The starting design is a 94-residue minibinder that rests mainly against one helical stretch of its target, bacterial ribosome-binding factor A. All structures and outcomes described here are computed predictions, unverified by measurement.

Target sequence: MPSKLRLTKIGDRFRQELSEMLVKQEIHDPRLFGVTITEVKVDRELAFASIYVSALEGNTRSKEILKGFESASSFIRKILSERIELRSFPRLRFFWDPTPERVDRIEKLFSQIQQQESDEKPTAESNKENKIDE

Starting design: GPLSREEAIEELLELLADLFDDDPAFQSHFSPELVEALRRIFREMLRRFRRDPNFEFDAYARERRLGFPRRPSWATRLLRRAFRVLARARRRRQ

The binder's first helix lays A8, I9, L12, L15 and L19 along a nonpolar strip formed by target I106, L109, F110 and I113. From its fifth helix, W74, L78, R81, A82 and V85 cover target V103, F110 and I113. Salt bridges border this core, including binder E11 to target R105 and binder R92 to target E120. In the loop after the first helix, D22 and D23 both pair with target R102, and D23 also lies near target D97 and T99.

## Trial 1: positions 8 and 19

Changing the binder's A to W at position 8 and L to I at position 19 is predicted to leave binding about the same. W8 meets target I113 just as alanine does, while I19 keeps target R102 but loses I106. The large ring finds no new partner, and the starting design remains the incumbent, the best design so far.

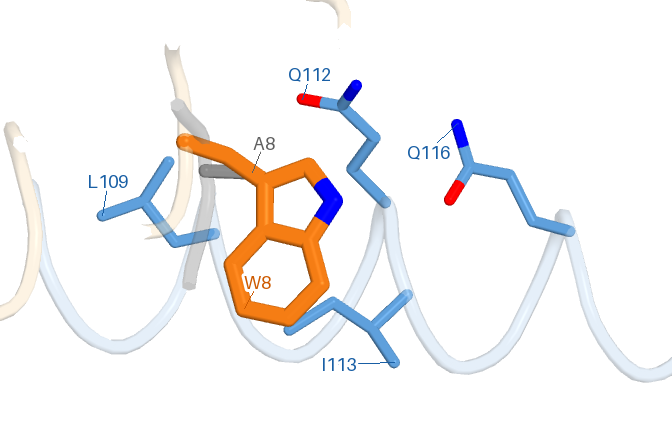
A to W at position 8, with the old side chain in gray, the new one in orange, and target L109, Q112, I113 and Q116 in blue. Throughout, dashed lines are the polar contacts of just the one model drawn; only those that persist from model to model count as bonds in the text.

## Trial 2: positions 22 and 84

The variant with D to W at position 22 and R to F at position 84 is predicted to bind more weakly than the incumbent. W22 only grazes target R102, where aspartate forms a salt bridge, and F84 hardly reaches target Q114. The lost charge pair is the likely cost.

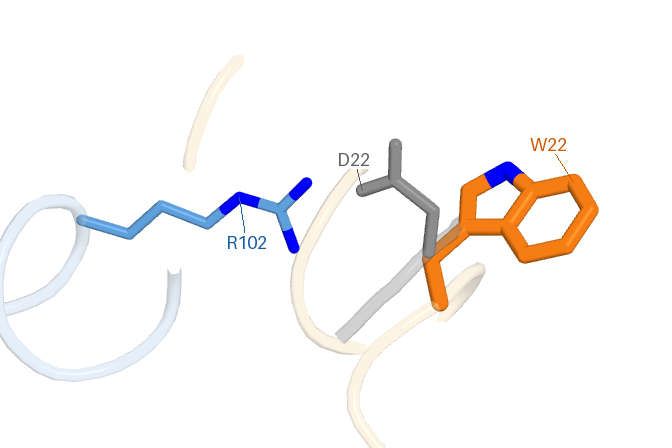
D to W at position 22, beside target R102.

## Trial 3: positions 5 and 84

With R to W at position 5 and R to Y at position 84, the binder is expected to hold the target much as before. R5 only brushes target Q116, whereas W5 rests against it and hydrogen-bonds to E117. Y84 stays at the fringe. The added contacts appear to count for little, and neither change is kept.

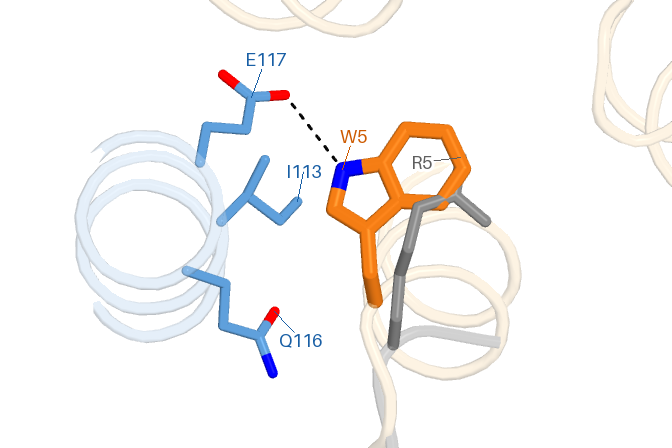
R to W at position 5, with target I113, Q116 and E117.

## Trial 4: positions 15 and 22

If L to F at position 15 and D to Y at position 22 are applied, predicted binding falls sharply. F15 retains leucine's contacts with target R105 and I106, while Y22 trades the salt bridge to target R102 for a backbone hydrogen bond. The missing charge probably matters, and the rigid F15 ring may fit less well, but the effects cannot be separated.

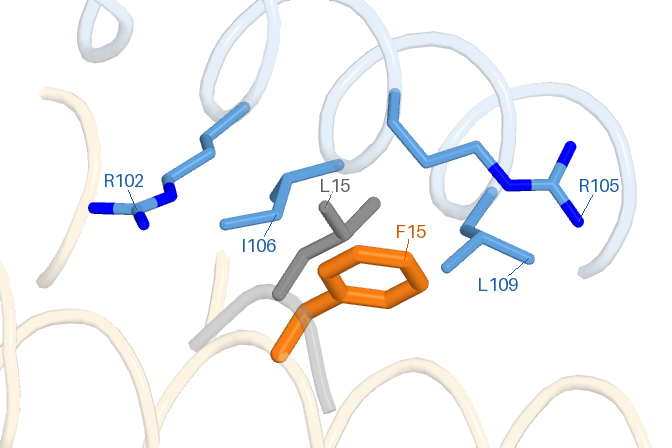
L to F at position 15, among target R102, R105, I106 and L109.

## Trial 5: positions 84 and 89

Against the incumbent, R to L at position 84 and A to L at position 89 are predicted to make little difference. Position 84 still has no stable partner. L89 and binder R5 both engage target E117, while binder F26 slips off target T99. The starting design stays in place.

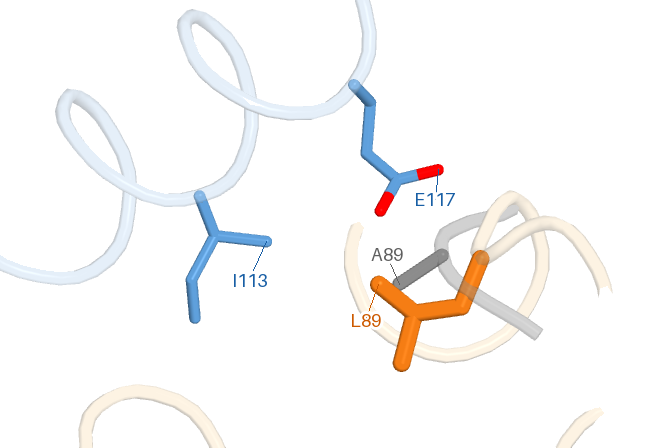
A to L at position 89 near target I113 and E117, with the old binder laid onto the new pose.

## Trial 6: positions 23 and 25

The variant with D to A at position 23 and A to V at position 25 is expected to bind more strongly than the incumbent. A23 gives up a hydrogen bond to target T99 and a salt bridge to R102, but removes a negative charge beside target D97. V25 settles against target E39, Y52 and D97, a patch that alanine hardly reaches.

Relief of repulsion and added packing are both plausible causes. Binder R5, L16 and D18 also gain contacts with target E120, I106 and R102, respectively. Both changes are carried forward in the new incumbent.

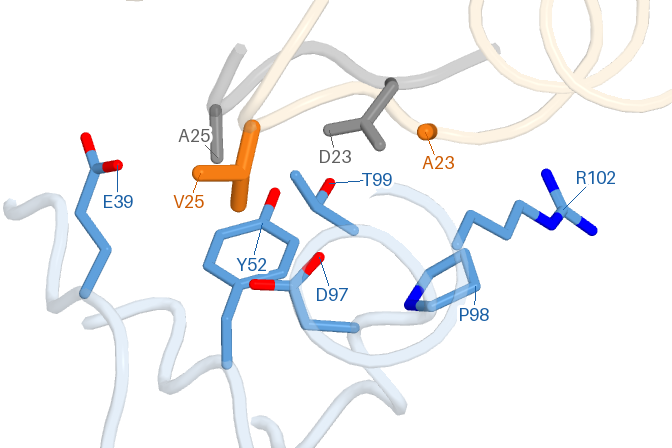
D to A at position 23 and A to V at position 25, with target E39, Y52, D97, T99 and R102.

## Trial 7: positions 11 and 82

Once E to M at position 11 and A to Q at position 82 are made, modelled binding is far looser. The variant cannot be placed reliably, so only the old contacts offer clues. Methionine cannot replace the E11 salt bridge to target R105, and glutamine may be too large and polar where A82 meets target F110.

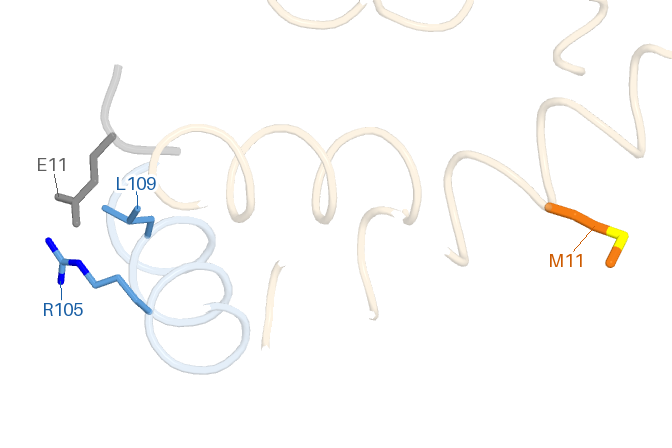
E to M at position 11 near target R105 and L109, with the variant laid onto the earlier design's pose.

## Trial 8: positions 23 and 25

If A to E at position 23 and V to N at position 25 are applied, computed binding drops steeply. E23 hydrogen-bonds to target T99 but returns a negative charge to the vicinity of D97. Polar N25 loses valine's packing, and the contacts gained by binder R5, L16 and D18 disappear. This supports the reading of trial 6, again without isolating either position.

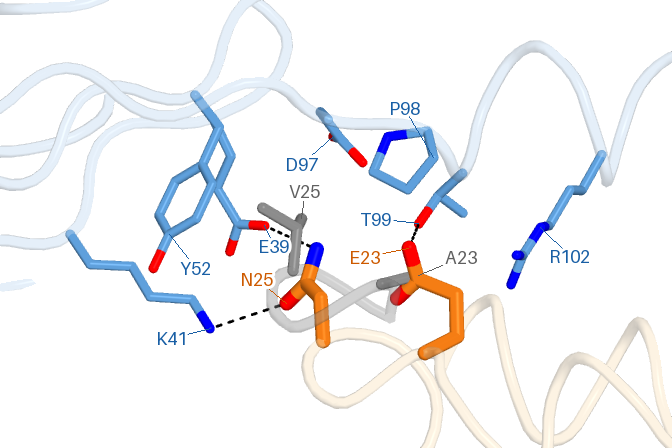
A to E at position 23 and V to N at position 25, with target E39, Y52, D97, T99 and R102.

## Trial 9: positions 22 and 23

Relative to the incumbent, D to G at position 22 and A to L at position 23 are predicted to give a poorer binder. L23 leans on target P98 and R102 more than alanine does, but G22 forfeits the R102 salt bridge, and binder L16 and L19 each lose a contact. The new packing apparently cannot compensate.

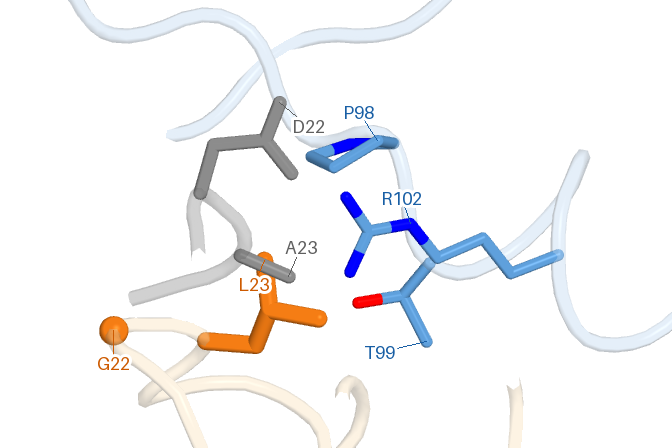
D to G at position 22 and A to L at position 23, beside target P98, T99 and R102.

## Trial 10: positions 12 and 23

The variant with L to I at position 12 and A to Y at position 23 is expected to show weaker binding than the incumbent. I12 keeps target F110 but shifts from I106 to L109. Y23 lies against target P98 and T99 and hydrogen-bonds to R102, whose salt bridge passes from binder D22 to D18. Either the shifted core or the rearranged loop could be responsible.

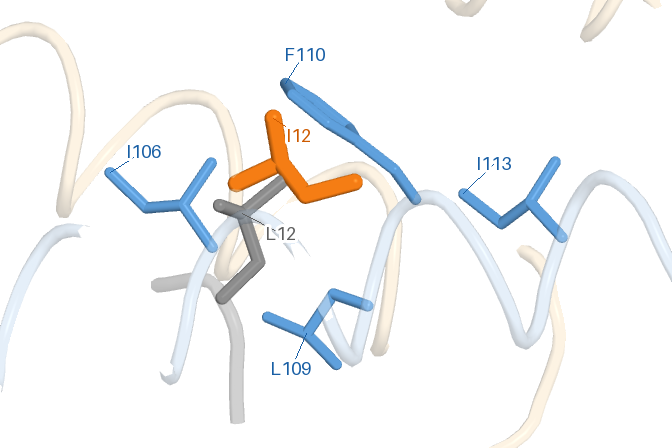
L to I at position 12, among target I106, L109, F110 and I113.

## Trial 11: positions 3 and 81

With L to Y at position 3 and R to Q at position 81, the binder is expected to bind about as before. Y3 keeps a backbone hydrogen bond to target Q116 but loses that to Q112. Q81 still covers target F110 without arginine's hydrogen bond to Q114, suggesting that this bond is dispensable. The incumbent stands.

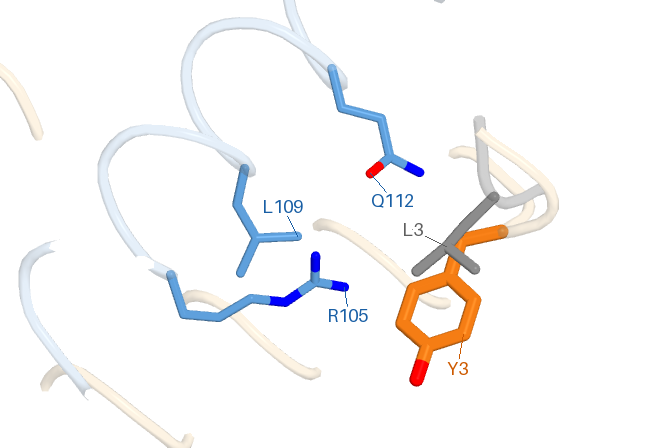
L to Y at position 3, near target R105, L109 and Q112.

## Trial 12: positions 12 and 26

If L to I at position 12 and F to Y at position 26 are applied, predicted binding goes down. I12 again exchanges target I106 for L109, Y26 leaves target T99, and binder L19 loses target R102 and I106. Isoleucine branches closer to the backbone than leucine and may suit this site less well, though it is never tested alone.

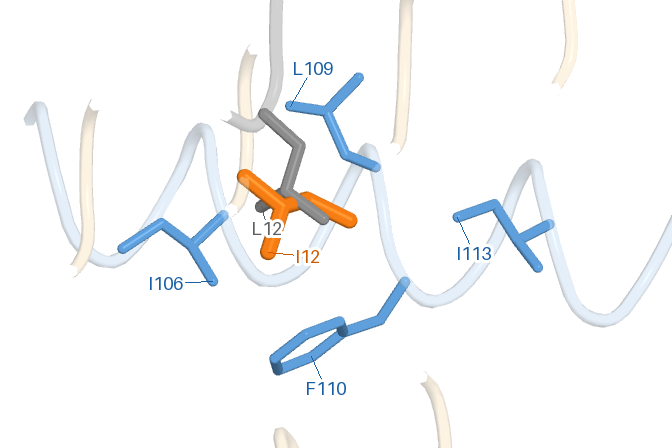
L to I at position 12, with target I106, L109, F110 and I113.

## Trial 13: positions 19 and 81

Against the incumbent, L to V at position 19 and R to K at position 81 are predicted to leave affinity essentially unchanged. The shorter V19 holds target R102 but not I106, and K81 holds target F110 but not Q114. New core packing by binder L12 and L78 may offset the losses. Neither change is retained.

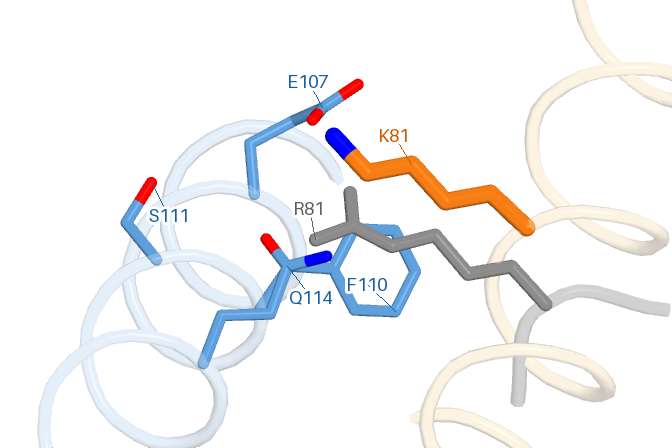
R to K at position 81, near target E107, F110, S111 and Q114.

## Trial 14: positions 23 and 26

The variant with A to L at position 23 and F to G at position 26 is expected to bind more weakly. L23 gains packing against target D97 and T99, but G26 has no ring to cover T99, and binder L19 loses target I106. Glycine may also destabilize the binder's second helix.

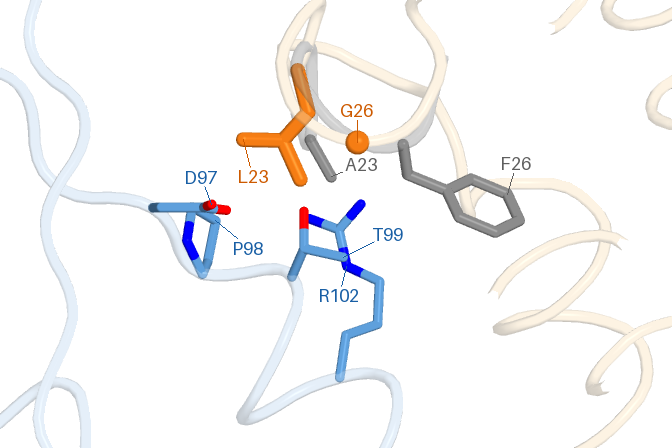
A to L at position 23 and F to G at position 26, with target D97, P98, T99 and R102.

## Trial 15: positions 88 and 92

Once R to Y at position 88 and R to V at position 92 are made, modelled binding is much as before. Y88 makes fuller contact with target E117, while V92 loses the salt bridge to target E120. Either the effects cancel or this edge contributes little, and the incumbent is kept.

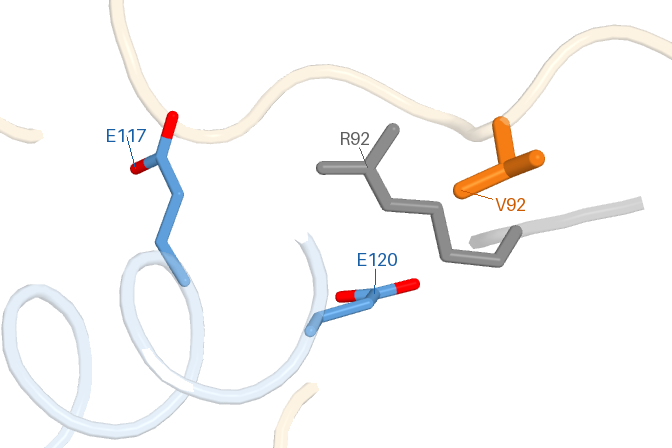
R to V at position 92, beside target E117 and E120.

## Trial 16: positions 5 and 81

If R to E at position 5 and R to K at position 81 are applied, computed binding stays roughly flat. The charge reversal removes a salt bridge to target E120. K81 remains on target F110 and swaps the Q114 hydrogen bond for a salt bridge to E107, possibly balancing that loss. Both changes are set aside.

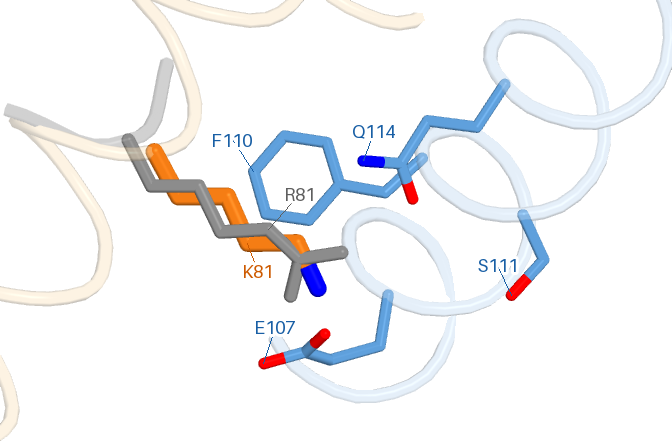
R to K at position 81, with target E107, F110, S111 and Q114.

## Trial 17: positions 3 and 18

Compared with the incumbent, L to Q at position 3 and D to A at position 18 are predicted to give a better binder. Leucine offers only backbone hydrogen bonds, whereas the Q3 amide bonds to target R105 and Q112. A18 keeps its backbone bond to target R102 and now also nestles against that residue, as does binder L15.

Glutamine plausibly suits this polar rim, and alanine favors helix formation, so either may contribute. Both changes join the incumbent.

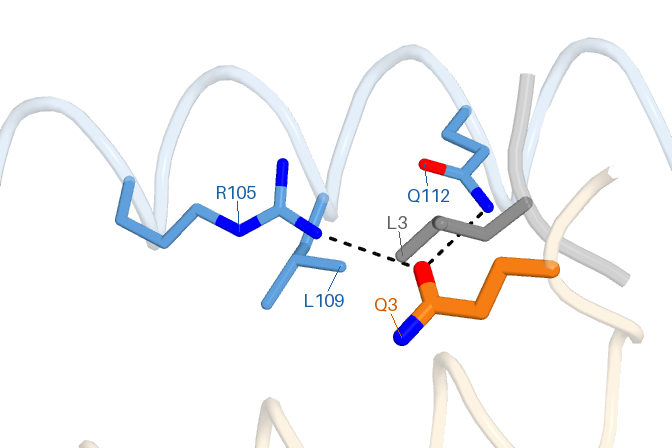
L to Q at position 3, with target R105, L109 and Q112.

## Trial 18: positions 19 and 28

The variant with L to A at position 19 and S to A at position 28 is predicted to bind more weakly than the new incumbent. L19 spans target T99, R102 and I106, while A19 scarcely reaches R102, and binder L16 and A18 also lose contacts. Position 28 is marginal in both forms, making the missing leucine the likelier cause.

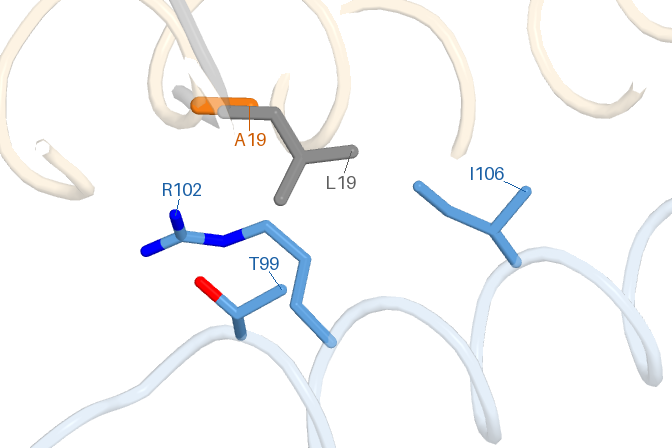
L to A at position 19, near target T99, R102 and I106.

## The final design

The best design comes from trial 17 and is predicted to bind far better than the start, with a confidently modelled interface. It carries L to Q at position 3, D to A at positions 18 and 23, and A to V at position 25.

Final design: GPQSREEAIEELLELLAALFDDAPVFQSHFSPELVEALRRIFREMLRRFRRDPNFEFDAYARERRLGFPRRPSWATRLLRRAFRVLARARRRRQ

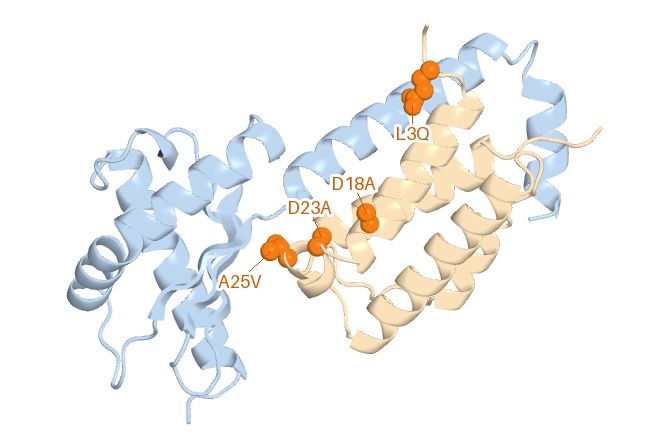
The whole final complex, with the target in pale blue, the binder in pale orange and the side chains that differ from the start as orange spheres.

## What the target wants

Because the changes come in pairs, preferences at single positions are inferences. The predictions favor a nonpolar face over target V103, I106, F110 and I113, built from binder L12, L15, L16 and L19 together with W74, L78, A82 and V85. Position 19 appears to accept isoleucine or valine, but alanine seems too small.

Around that core, they favor acidic residues at binder positions 11 and 22, facing target R105 and R102, with glutamine at 3 and alanine at 18. Near target D97, the preferred arrangement is a small neutral residue at binder position 23, valine at 25 reaching target Y52, and phenylalanine at 26 over target T99.

The predictions argue against an acidic or bulky residue at binder position 23, loss of the charge at 11 or 22, polar replacements at 25 or 82, and reshaping the leucines at 12 and 15. Positions 5, 8, 81, 84, 88, 89 and 92 accept some variation, with no clear predicted gain.